# Guess the Mutant: A Minibinder on an HxlR-Type Domain

The target is the HTH hxlR-type domain-containing protein from Bacteria.

Target sequence: MPHKKTEHQLSQSKCPIARAAALVGDPWVLLILRELREEARRFNELRNAIANISPRTLSARLKFLEQEGIVARTVIPETPPHVEYSLTEKGRALVPIIAQLQEYGETWLKT

Starting minibinder: MKKKKEVIEKLYKKGDDEYKEFAKFLEKYITEEMAEEILTALDNDEDSDLWELFDKYYDEVKKKEEQ

The two are predicted to dock like this:
Amino acid sequence: MPHKKTEHQLSQSKCPIARAAALVGDPWVLLILRELREEARRFNELRNAIANISPRTLSARLKFLEQEGIVARTVIPETPPHVEYSLTEKGRALVPIIAQLQEYGETWLKT
Amino acid sequence: MKKKKEVIEKLYKKGDDEYKEFAKFLEKYITEEMAEEILTALDNDEDSDLWELFDKYYDEVKKKEEQ
Repeated sequence: MPHKKTEHQLSQSKCPIARAAALVGDPWVLLILRELREEARRFNELRNAIANISPRTLSARLKFLEQEGIVARTVIPETPPHVEYSLTEKGRALVPIIAQLQEYGETWLKT
Repeated sequence: MKKKKEVIEKLYKKGDDEYKEFAKFLEKYITEEMAEEILTALDNDEDSDLWELFDKYYDEVKKKEEQ
């Protein structure tokens, strides 16, 4: 996959912007972060909130974000138990960036 | 104990084409060990583990068929 090789190369860049792009340069990642801004969410809540994301894509992106330390996955001890996803401290540092992307989209990329 | 059937039924019940694809694959290849692993992921709403398992099993089957 050409995009996967390019993202790997960017993650090893001496340029901090290139490293950040390797992390957030996927539109599904950005939309997941948007949904986690205010509260923890279950898998199907995220799936329903993000139009047209497939369950396999969502799963892969959540796994990636967990591996990168951006998202925390917590097992909630109810009956039955369930999983919630939330932002870590590292992930919460991206929230102001998401807000600026939203402002840019509203101002310059009108539909 | 028909864990194999339970897994396949639960995946079909999810309704998405990707879950149906997984269920159809499992109809041909599921073992009791696979069924236990998949049921654990399904019962705990751990879909990220579920798709990791599918990728693993799919690769194992493709490797066997190439021989």

Every structure and every better-or-worse label here is computed, not measured in a binding experiment.

## 1. E18→D, D43→Y, E46→D, Y58→E

What happens when helix 2 takes E18→D, helix 3 takes D43→Y, the following loop takes E46→D and helix 4 takes Y58→E, all in the starting design?

Result: The mutant is predicted to bind much better, and all four edits enter the baseline. The start has no reliable predicted placement, so its old contacts are unknown. Now D18 hydrogen-bonds to target S54 and the backbone of R56 and packs against P55, Y43 lies on P80 and P81, and E58 forms a salt bridge with R56. D46 makes only slight contact. A likely reason is that E58 brings a negative charge to a positive arginine, though the edits came together.

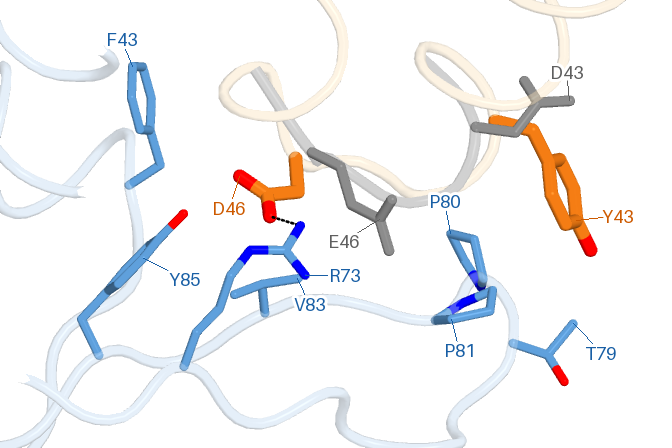
Close-up of E46→D and D43→Y, with old side chains gray, new ones orange and target residues F43, R73, T79, P80, P81, V83 and Y85 blue. Dashes in these pictures mark polar contacts in a single prediction; the text counts only contacts that most of the models share.

## 2. D45→I, D49→W, E52→Y, E58→M

Can the baseline trade four acids for uncharged residues, D45→I in the loop and D49→W, E52→Y and E58→M along helix 4?

Result: This mutant is predicted to bind much worse, so the baseline stands. In the baseline, D45, D49 and E58 form salt bridges with target R42, R73 and R56, while E52 packs on K63. The mutant has no dependable placement, so its new contacts can't be read. Perhaps I45 and M58 matter here, since neither carries a charge to pair with an arginine.

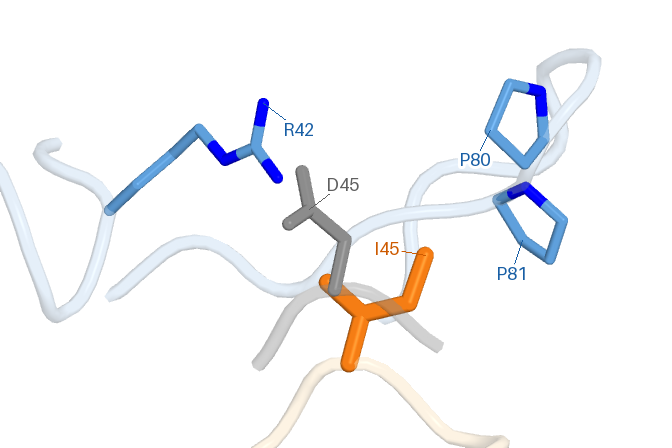
Close-up of D45→I near target residues R42, P80 and P81.

## 3. E21→P, D49→N, F54→K

How does the baseline respond to E21→P in helix 2 with D49→N and F54→K in helix 4?

Result: It is predicted to bind worse and is not kept. E21 only grazes target R56, and P21 touches nothing steadily. N49 loses the salt bridge to R73. F54 had packed on R56; K54 sits near it with the same positive charge, and repulsion may be part of the cost. W51 and E58 also lose their hold on R56, despite new contacts from D45, D47 and S48 to H82, N44 and S59.

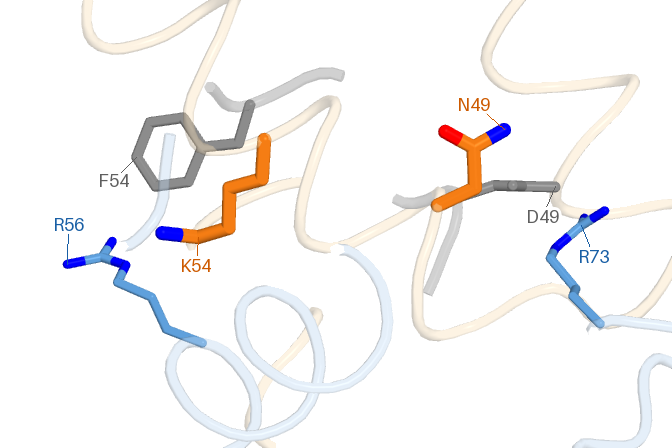
Close-up of F54→K and D49→N near target residues R56 and R73.

## 4. D18→E, E52→N, F54→S

Would a longer acid in helix 2, D18→E, work alongside two small polar residues in helix 4, E52→N and F54→S?

Result: The prediction is worse binding, and the baseline is unchanged. E18 keeps its hydrogen bonds to target S54 and the R56 backbone but packs on R56 instead of P55. N52 still packs on K63 and adds a hydrogen bond. S54 swaps packing on R56 for a hydrogen bond, and S48 and D49 lose contacts with F43 and R73. Serine is much smaller than phenylalanine, so it probably covers R56 less well.

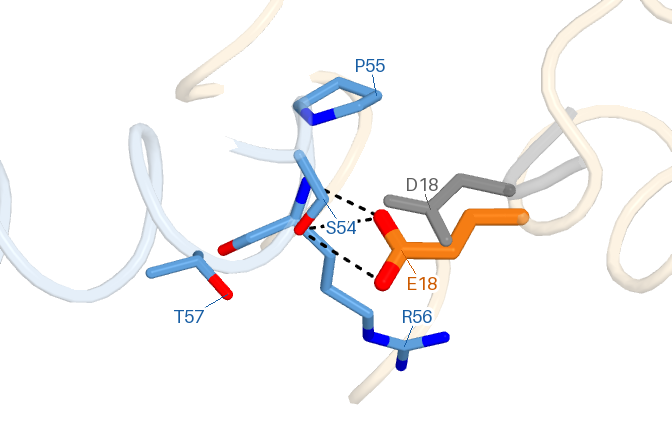
Close-up of D18→E near target residues S54, P55, R56 and T57.

## 5. Y43→V, D46→F, S48→V, F54→E

What if the baseline takes Y43→V in helix 3, D46→F in the loop, and S48→V and F54→E in helix 4?

Result: Worse binding is predicted, and none of the edits is carried forward. V43 loses target P80 and P81. F46 packs on V83, and V48 exchanges F43 and R73 for S59 and Y85. E54 gains a salt bridge with R56, as does D18, but D55 and E58 lose theirs. One plausible reading is that E54 competes for an arginine already served by acids.

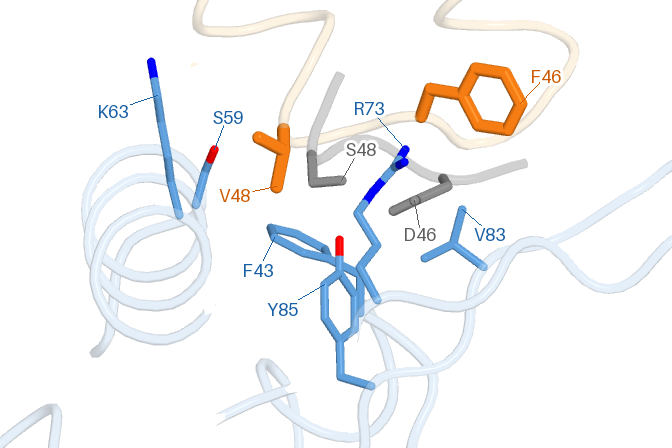
Close-up of S48→V and D46→F near target residues F43, S59, K63, R73, V83 and Y85.

## 6. S48→A, W51→M

Can helix 4 of the baseline accept two smaller side chains, S48→A and W51→M?

Result: The pair is predicted to bind better, and both edits join the baseline. S48 had packed on target F43 and hydrogen-bonded to R73; A48 packs on F43 and S59, and its backbone hydrogen-bonds to S59. M51 gives up the tryptophan's contact with F43 but keeps P55, R56 and S59. D47 gains a hydrogen bond to target N44, while D49 loses R73. Alanine's small size may suit the close approach to F43 and S59.

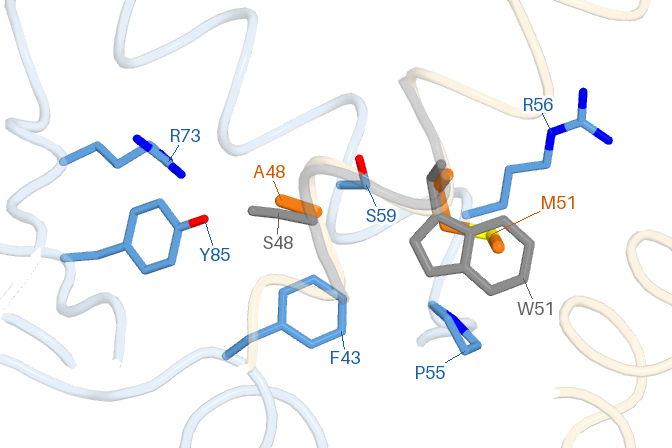
Close-up of S48→A and W51→M near target residues F43, P55, R56, S59, R73 and Y85.

## 7. D18→N, Y43→L, D46→A, E52→D

How does the new baseline fare with D18→N in helix 2, Y43→L in helix 3, D46→A in the loop and E52→D in helix 4?

Result: Much worse binding is predicted, so these edits are dropped. N18 preserves every contact D18 made. L43 has only slight contact with target P80 and P81, and A46 loses a salt bridge with R73 and most of its packing on V83. D52 leaves K63 for a hydrogen bond to S59, while D49 regains R73. Alanine has no charge to offer R73, which may contribute.

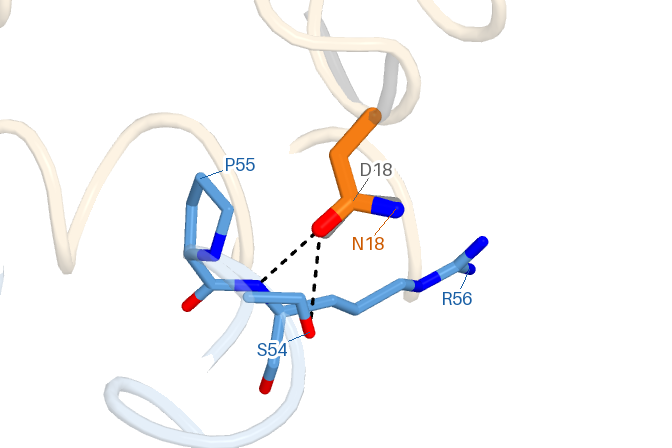
Close-up of D18→N near target residues S54, P55 and R56.

## 8. D47→P, F54→L, E58→A

What do three helix 4 edits, D47→P, F54→L and E58→A, do to the baseline?

Result: The mutant is predicted to bind much worse, and the baseline stays put. D47 had packed on target F43 and hydrogen-bonded to target N44, F54 had packed on R56, and E58 had formed a salt bridge with R56. No trustworthy placement emerges for the mutant. Uncharged A58 cannot replace that salt bridge, a possible factor among three.

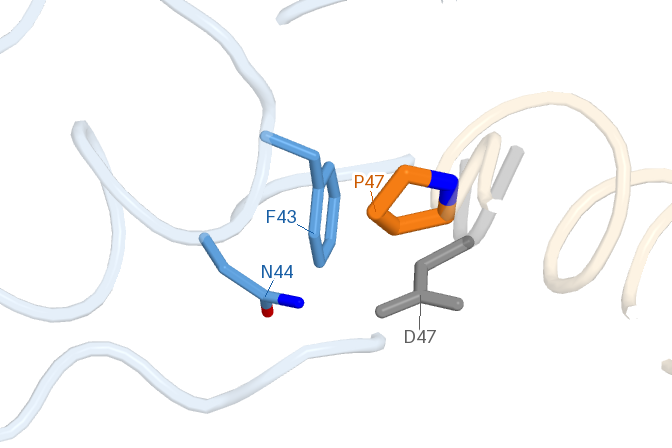
Close-up of D47→P, laid onto the earlier design's pose, near target residues F43 and N44.

## 9. N44→T, A48→Y, M51→R, E52→K

Does the baseline tolerate N44→T in helix 3 with A48→Y, M51→R and E52→K in helix 4?

Result: It is predicted to bind much worse, and nothing is carried forward. Binder N44 made only light contact, but A48 sat against target F43 and S59, M51 packed on P55, R56 and S59, and E52 held K63 by packing and a salt bridge. The mutant's own placement is uncertain. R51 and K52 would bring positive charge towards R56 and K63, so repulsion is a reasonable suspicion.

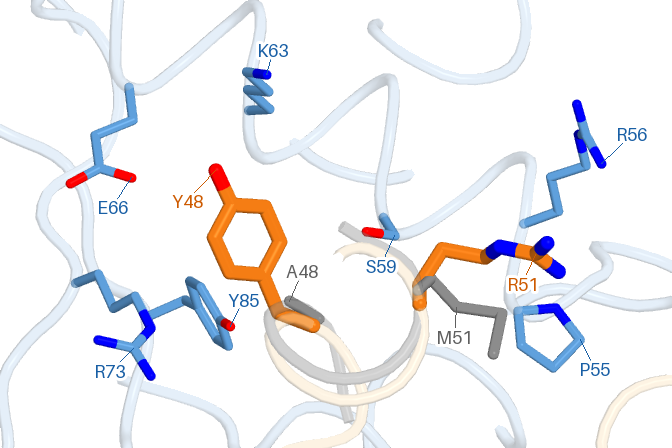
Close-up of A48→Y and M51→R near target residues P55, R56, S59, K63, E66, R73 and Y85.

## 10. D18→S, D47→Y

Can two acids be replaced by hydroxyl-bearing residues, D18→S in helix 2 and D47→Y in helix 4?

Result: The prediction is much worse binding, leaving the baseline as it was. D18 had hydrogen-bonded to target S54 and the R56 backbone while packing on P55 and R56; D47 had packed on F43 and hydrogen-bonded to N44. The mutant lacks a confident placement. Tyrosine is far bulkier than aspartate and may not fit where D47 sits.

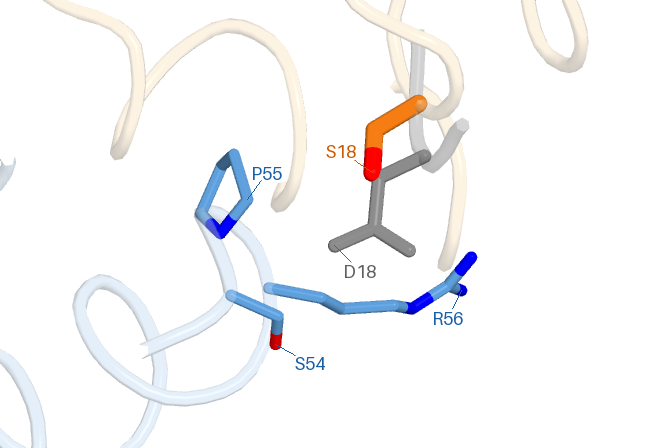
Close-up of D18→S near target residues S54, P55 and R56.

## 11. E52→R, E58→M

What if the baseline loses two acids from helix 4 through E52→R and E58→M?

Result: This mutant is predicted to bind worse and is set aside. E52 had packed on target K63 and formed a salt bridge with it; R52 loses K63 and grazes S59. E58 had a salt bridge with R56, where M58 leaves only slight contact. R52 shares K63's positive charge, which plausibly keeps the two apart.

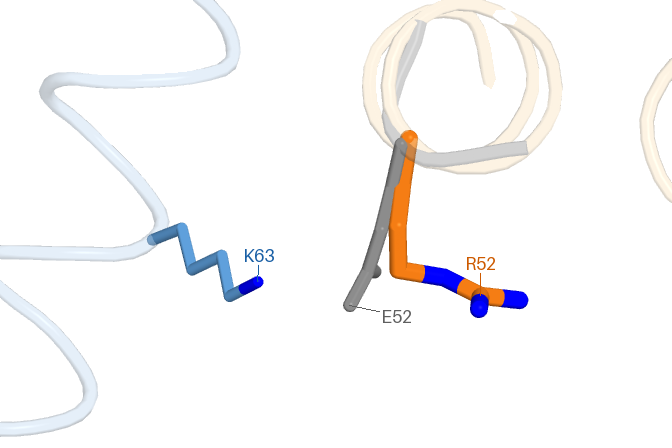
Close-up of E52→R near target residue K63.

## 12. D18→N, E52→N

Is asparagine an adequate stand-in at both D18→N in helix 2 and E52→N in helix 4?

Result: Worse binding is predicted, and the baseline remains. N18 keeps its packing on target P55 and R56 and its hydrogen bond to the R56 backbone, but loses S54. N52 gives up K63 for a hydrogen bond to S59. Asparagine is shorter than glutamate, so it may hold K63 less reliably.

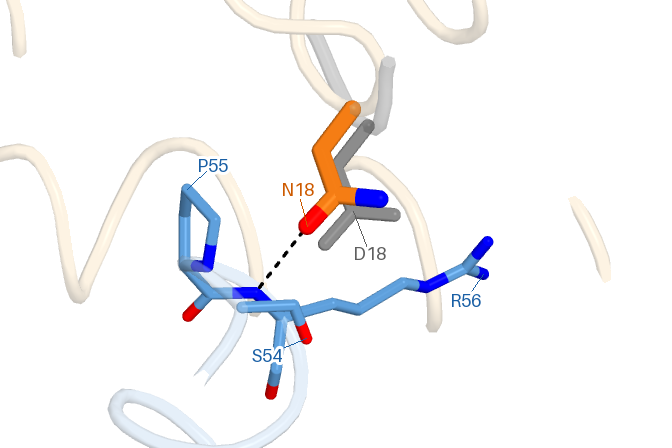
Close-up of D18→N near target residues S54, P55 and R56.

## 13. D18→E, Y19→F

How much do two conservative edits in helix 2, D18→E and Y19→F, change the baseline?

Result: They are predicted to make binding much worse, and neither is kept. E18 retains the R56 backbone hydrogen bond and packing on R56 but loses target S54 and P55. Y19 had packed on P55; F19 has no steady contact. Phenylalanine is still aromatic, so the contacts show what is lost without explaining why.

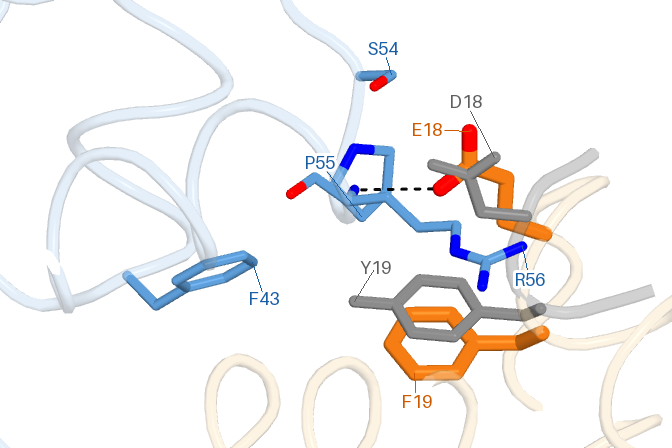
Close-up of D18→E and Y19→F near target residues F43, S54, P55 and R56.

## 14. D16→G, A48→N, F54→W, E58→N

What follows from D16→G in the loop before helix 2, plus A48→N, F54→W and E58→N in helix 4?

Result: Much worse binding is predicted, and the baseline holds. D16 had formed a salt bridge with target R47 and packed on P55; G16 does neither. N48 keeps F43 and S59 and adds hydrogen bonds to S59 and Y85, and W54 still packs on R56. N58 barely reaches R56, and contacts from D18, Y43 and E52 to S54, P81 and K63 disappear. Glycine has no side chain to pair with R47, a likely contributor.

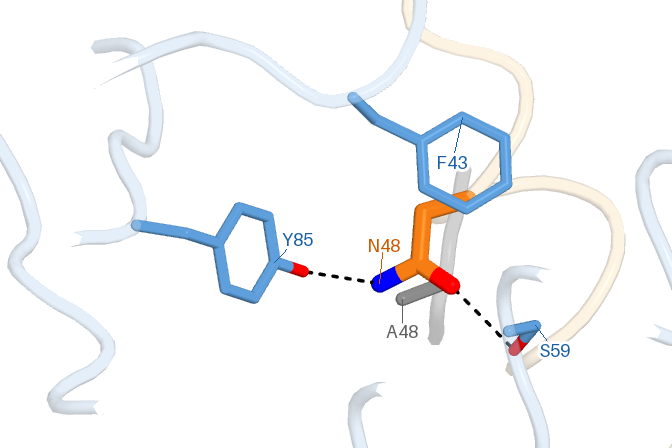
Close-up of A48→N near target residues F43, S59 and Y85.

## 15. D18→S, D45→M, D47→L

Could the baseline do without three aspartates, with D18→S in helix 2, D45→M in the loop and D47→L in helix 4?

Result: The mutant is predicted to bind much worse, so the aspartates stay. D18 had held target S54, P55 and R56, D45 had made light contacts around R42 and H82, and D47 had packed on F43 and hydrogen-bonded to N44. The mutant's placement is unclear. Leucine's nonpolar side chain cannot make D47's hydrogen bond, which may matter.

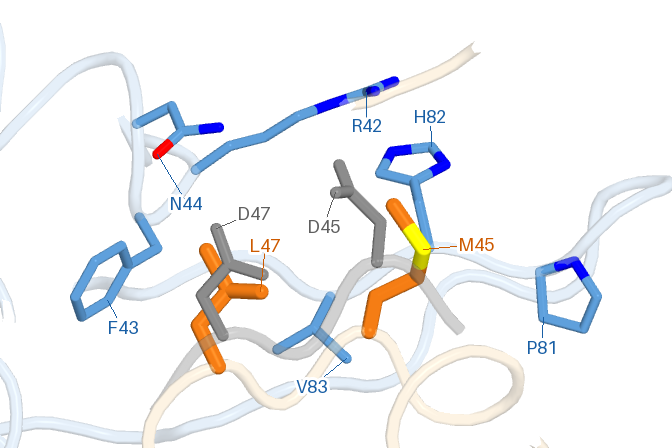
Close-up of D45→M and D47→L near target residues R42, F43, N44, P81, H82 and V83.

## 16. D18→E, Y19→F, A48→L, M51→N

What happens when D18→E and Y19→F in helix 2 meet A48→L and M51→N in helix 4?

Result: Binding is predicted to be much worse, and the baseline is unchanged. D18 and Y19 had engaged target S54, P55 and R56; A48 had packed on F43 and S59, and M51 on P55, R56 and S59. No confident placement shows what replaces these contacts. Leucine is larger than alanine and may crowd F43 and S59.

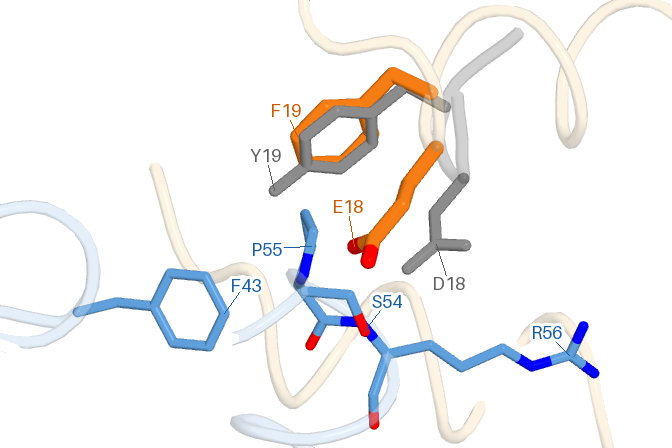
Close-up of D18→E and Y19→F, laid onto the earlier design's pose, near target residues F43, S54, P55 and R56.

## 17. N44→Y, D49→K, E52→Q

How does the baseline change with N44→Y in helix 3 and D49→K and E52→Q in helix 4?

Result: The mutant is predicted to bind better, and all three edits enter the baseline. Binder N44 had only grazed the target, whereas Y44 packs on V75 and P81. Position 49 has no steady contact before or after. Q52 loses the salt bridge with K63 but still packs on it. Tyrosine's larger aromatic surface probably helps at position 44, though no mutant tests it alone.

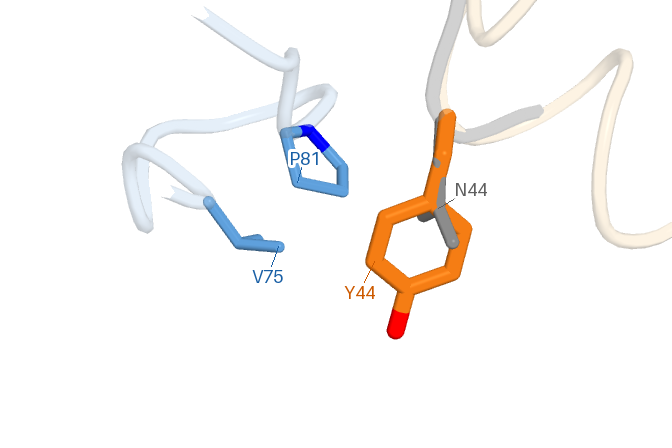
Close-up of N44→Y near target residues V75 and P81.

## The final design

The last baseline is the best design overall, and it is predicted to bind much better than the start.

Final minibinder: MKKKKEVIEKLYKKGDDDYKEFAKFLEKYITEEMAEEILTALYYDDDAKLMQLFDKYEDEVKKKEEQ

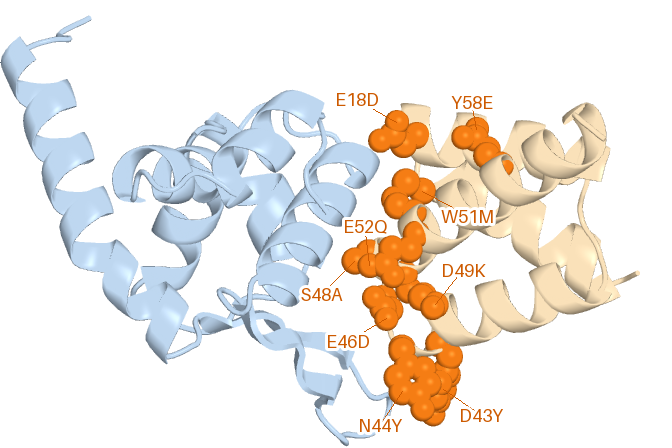
The whole final complex, with the target pale blue, the binder pale orange and the side chains that differ from the start shown as orange spheres.

## What this target wants from a binder

The predictions favor acids and an aromatic around target R56: E58 and D55 form salt bridges with it, and F54 packs on it. Every replacement tried at 54 or 58 ranks worse, though always alongside other edits. D55 was never edited.

In helix 2, they favor D18 and Y19, which engage S54, P55 and R56. Glutamate, asparagine and serine at 18, and phenylalanine at 19, appear only in mutants that rank worse. Nearby, D16 pairs with R47.

Tyrosines at 43 and 44 suit the surface formed by V75, P80 and P81. D46 serves R73 and V83, and D47 serves F43 and N44; the substitutes tried at both positions rank worse in combination.

Position 48 favors a small residue: alanine is in the best design, while valine, leucine, tyrosine and asparagine all appear in weaker-ranked mutants. Position 51 favors methionine's nonpolar packing over arginine or asparagine. At 52, glutamine can pack on K63 without a charge, so the salt bridge seems dispensable. Position 49 looks permissive, since its contact with R73 comes and goes without tracking the ranking.

What to avoid is positive charge facing R56 or K63, bulk at 48, and the loss of the acids at 16, 18, 46, 47 and 58. Since most edits were tested in groups, these are preferences to test one at a time, not settled rules.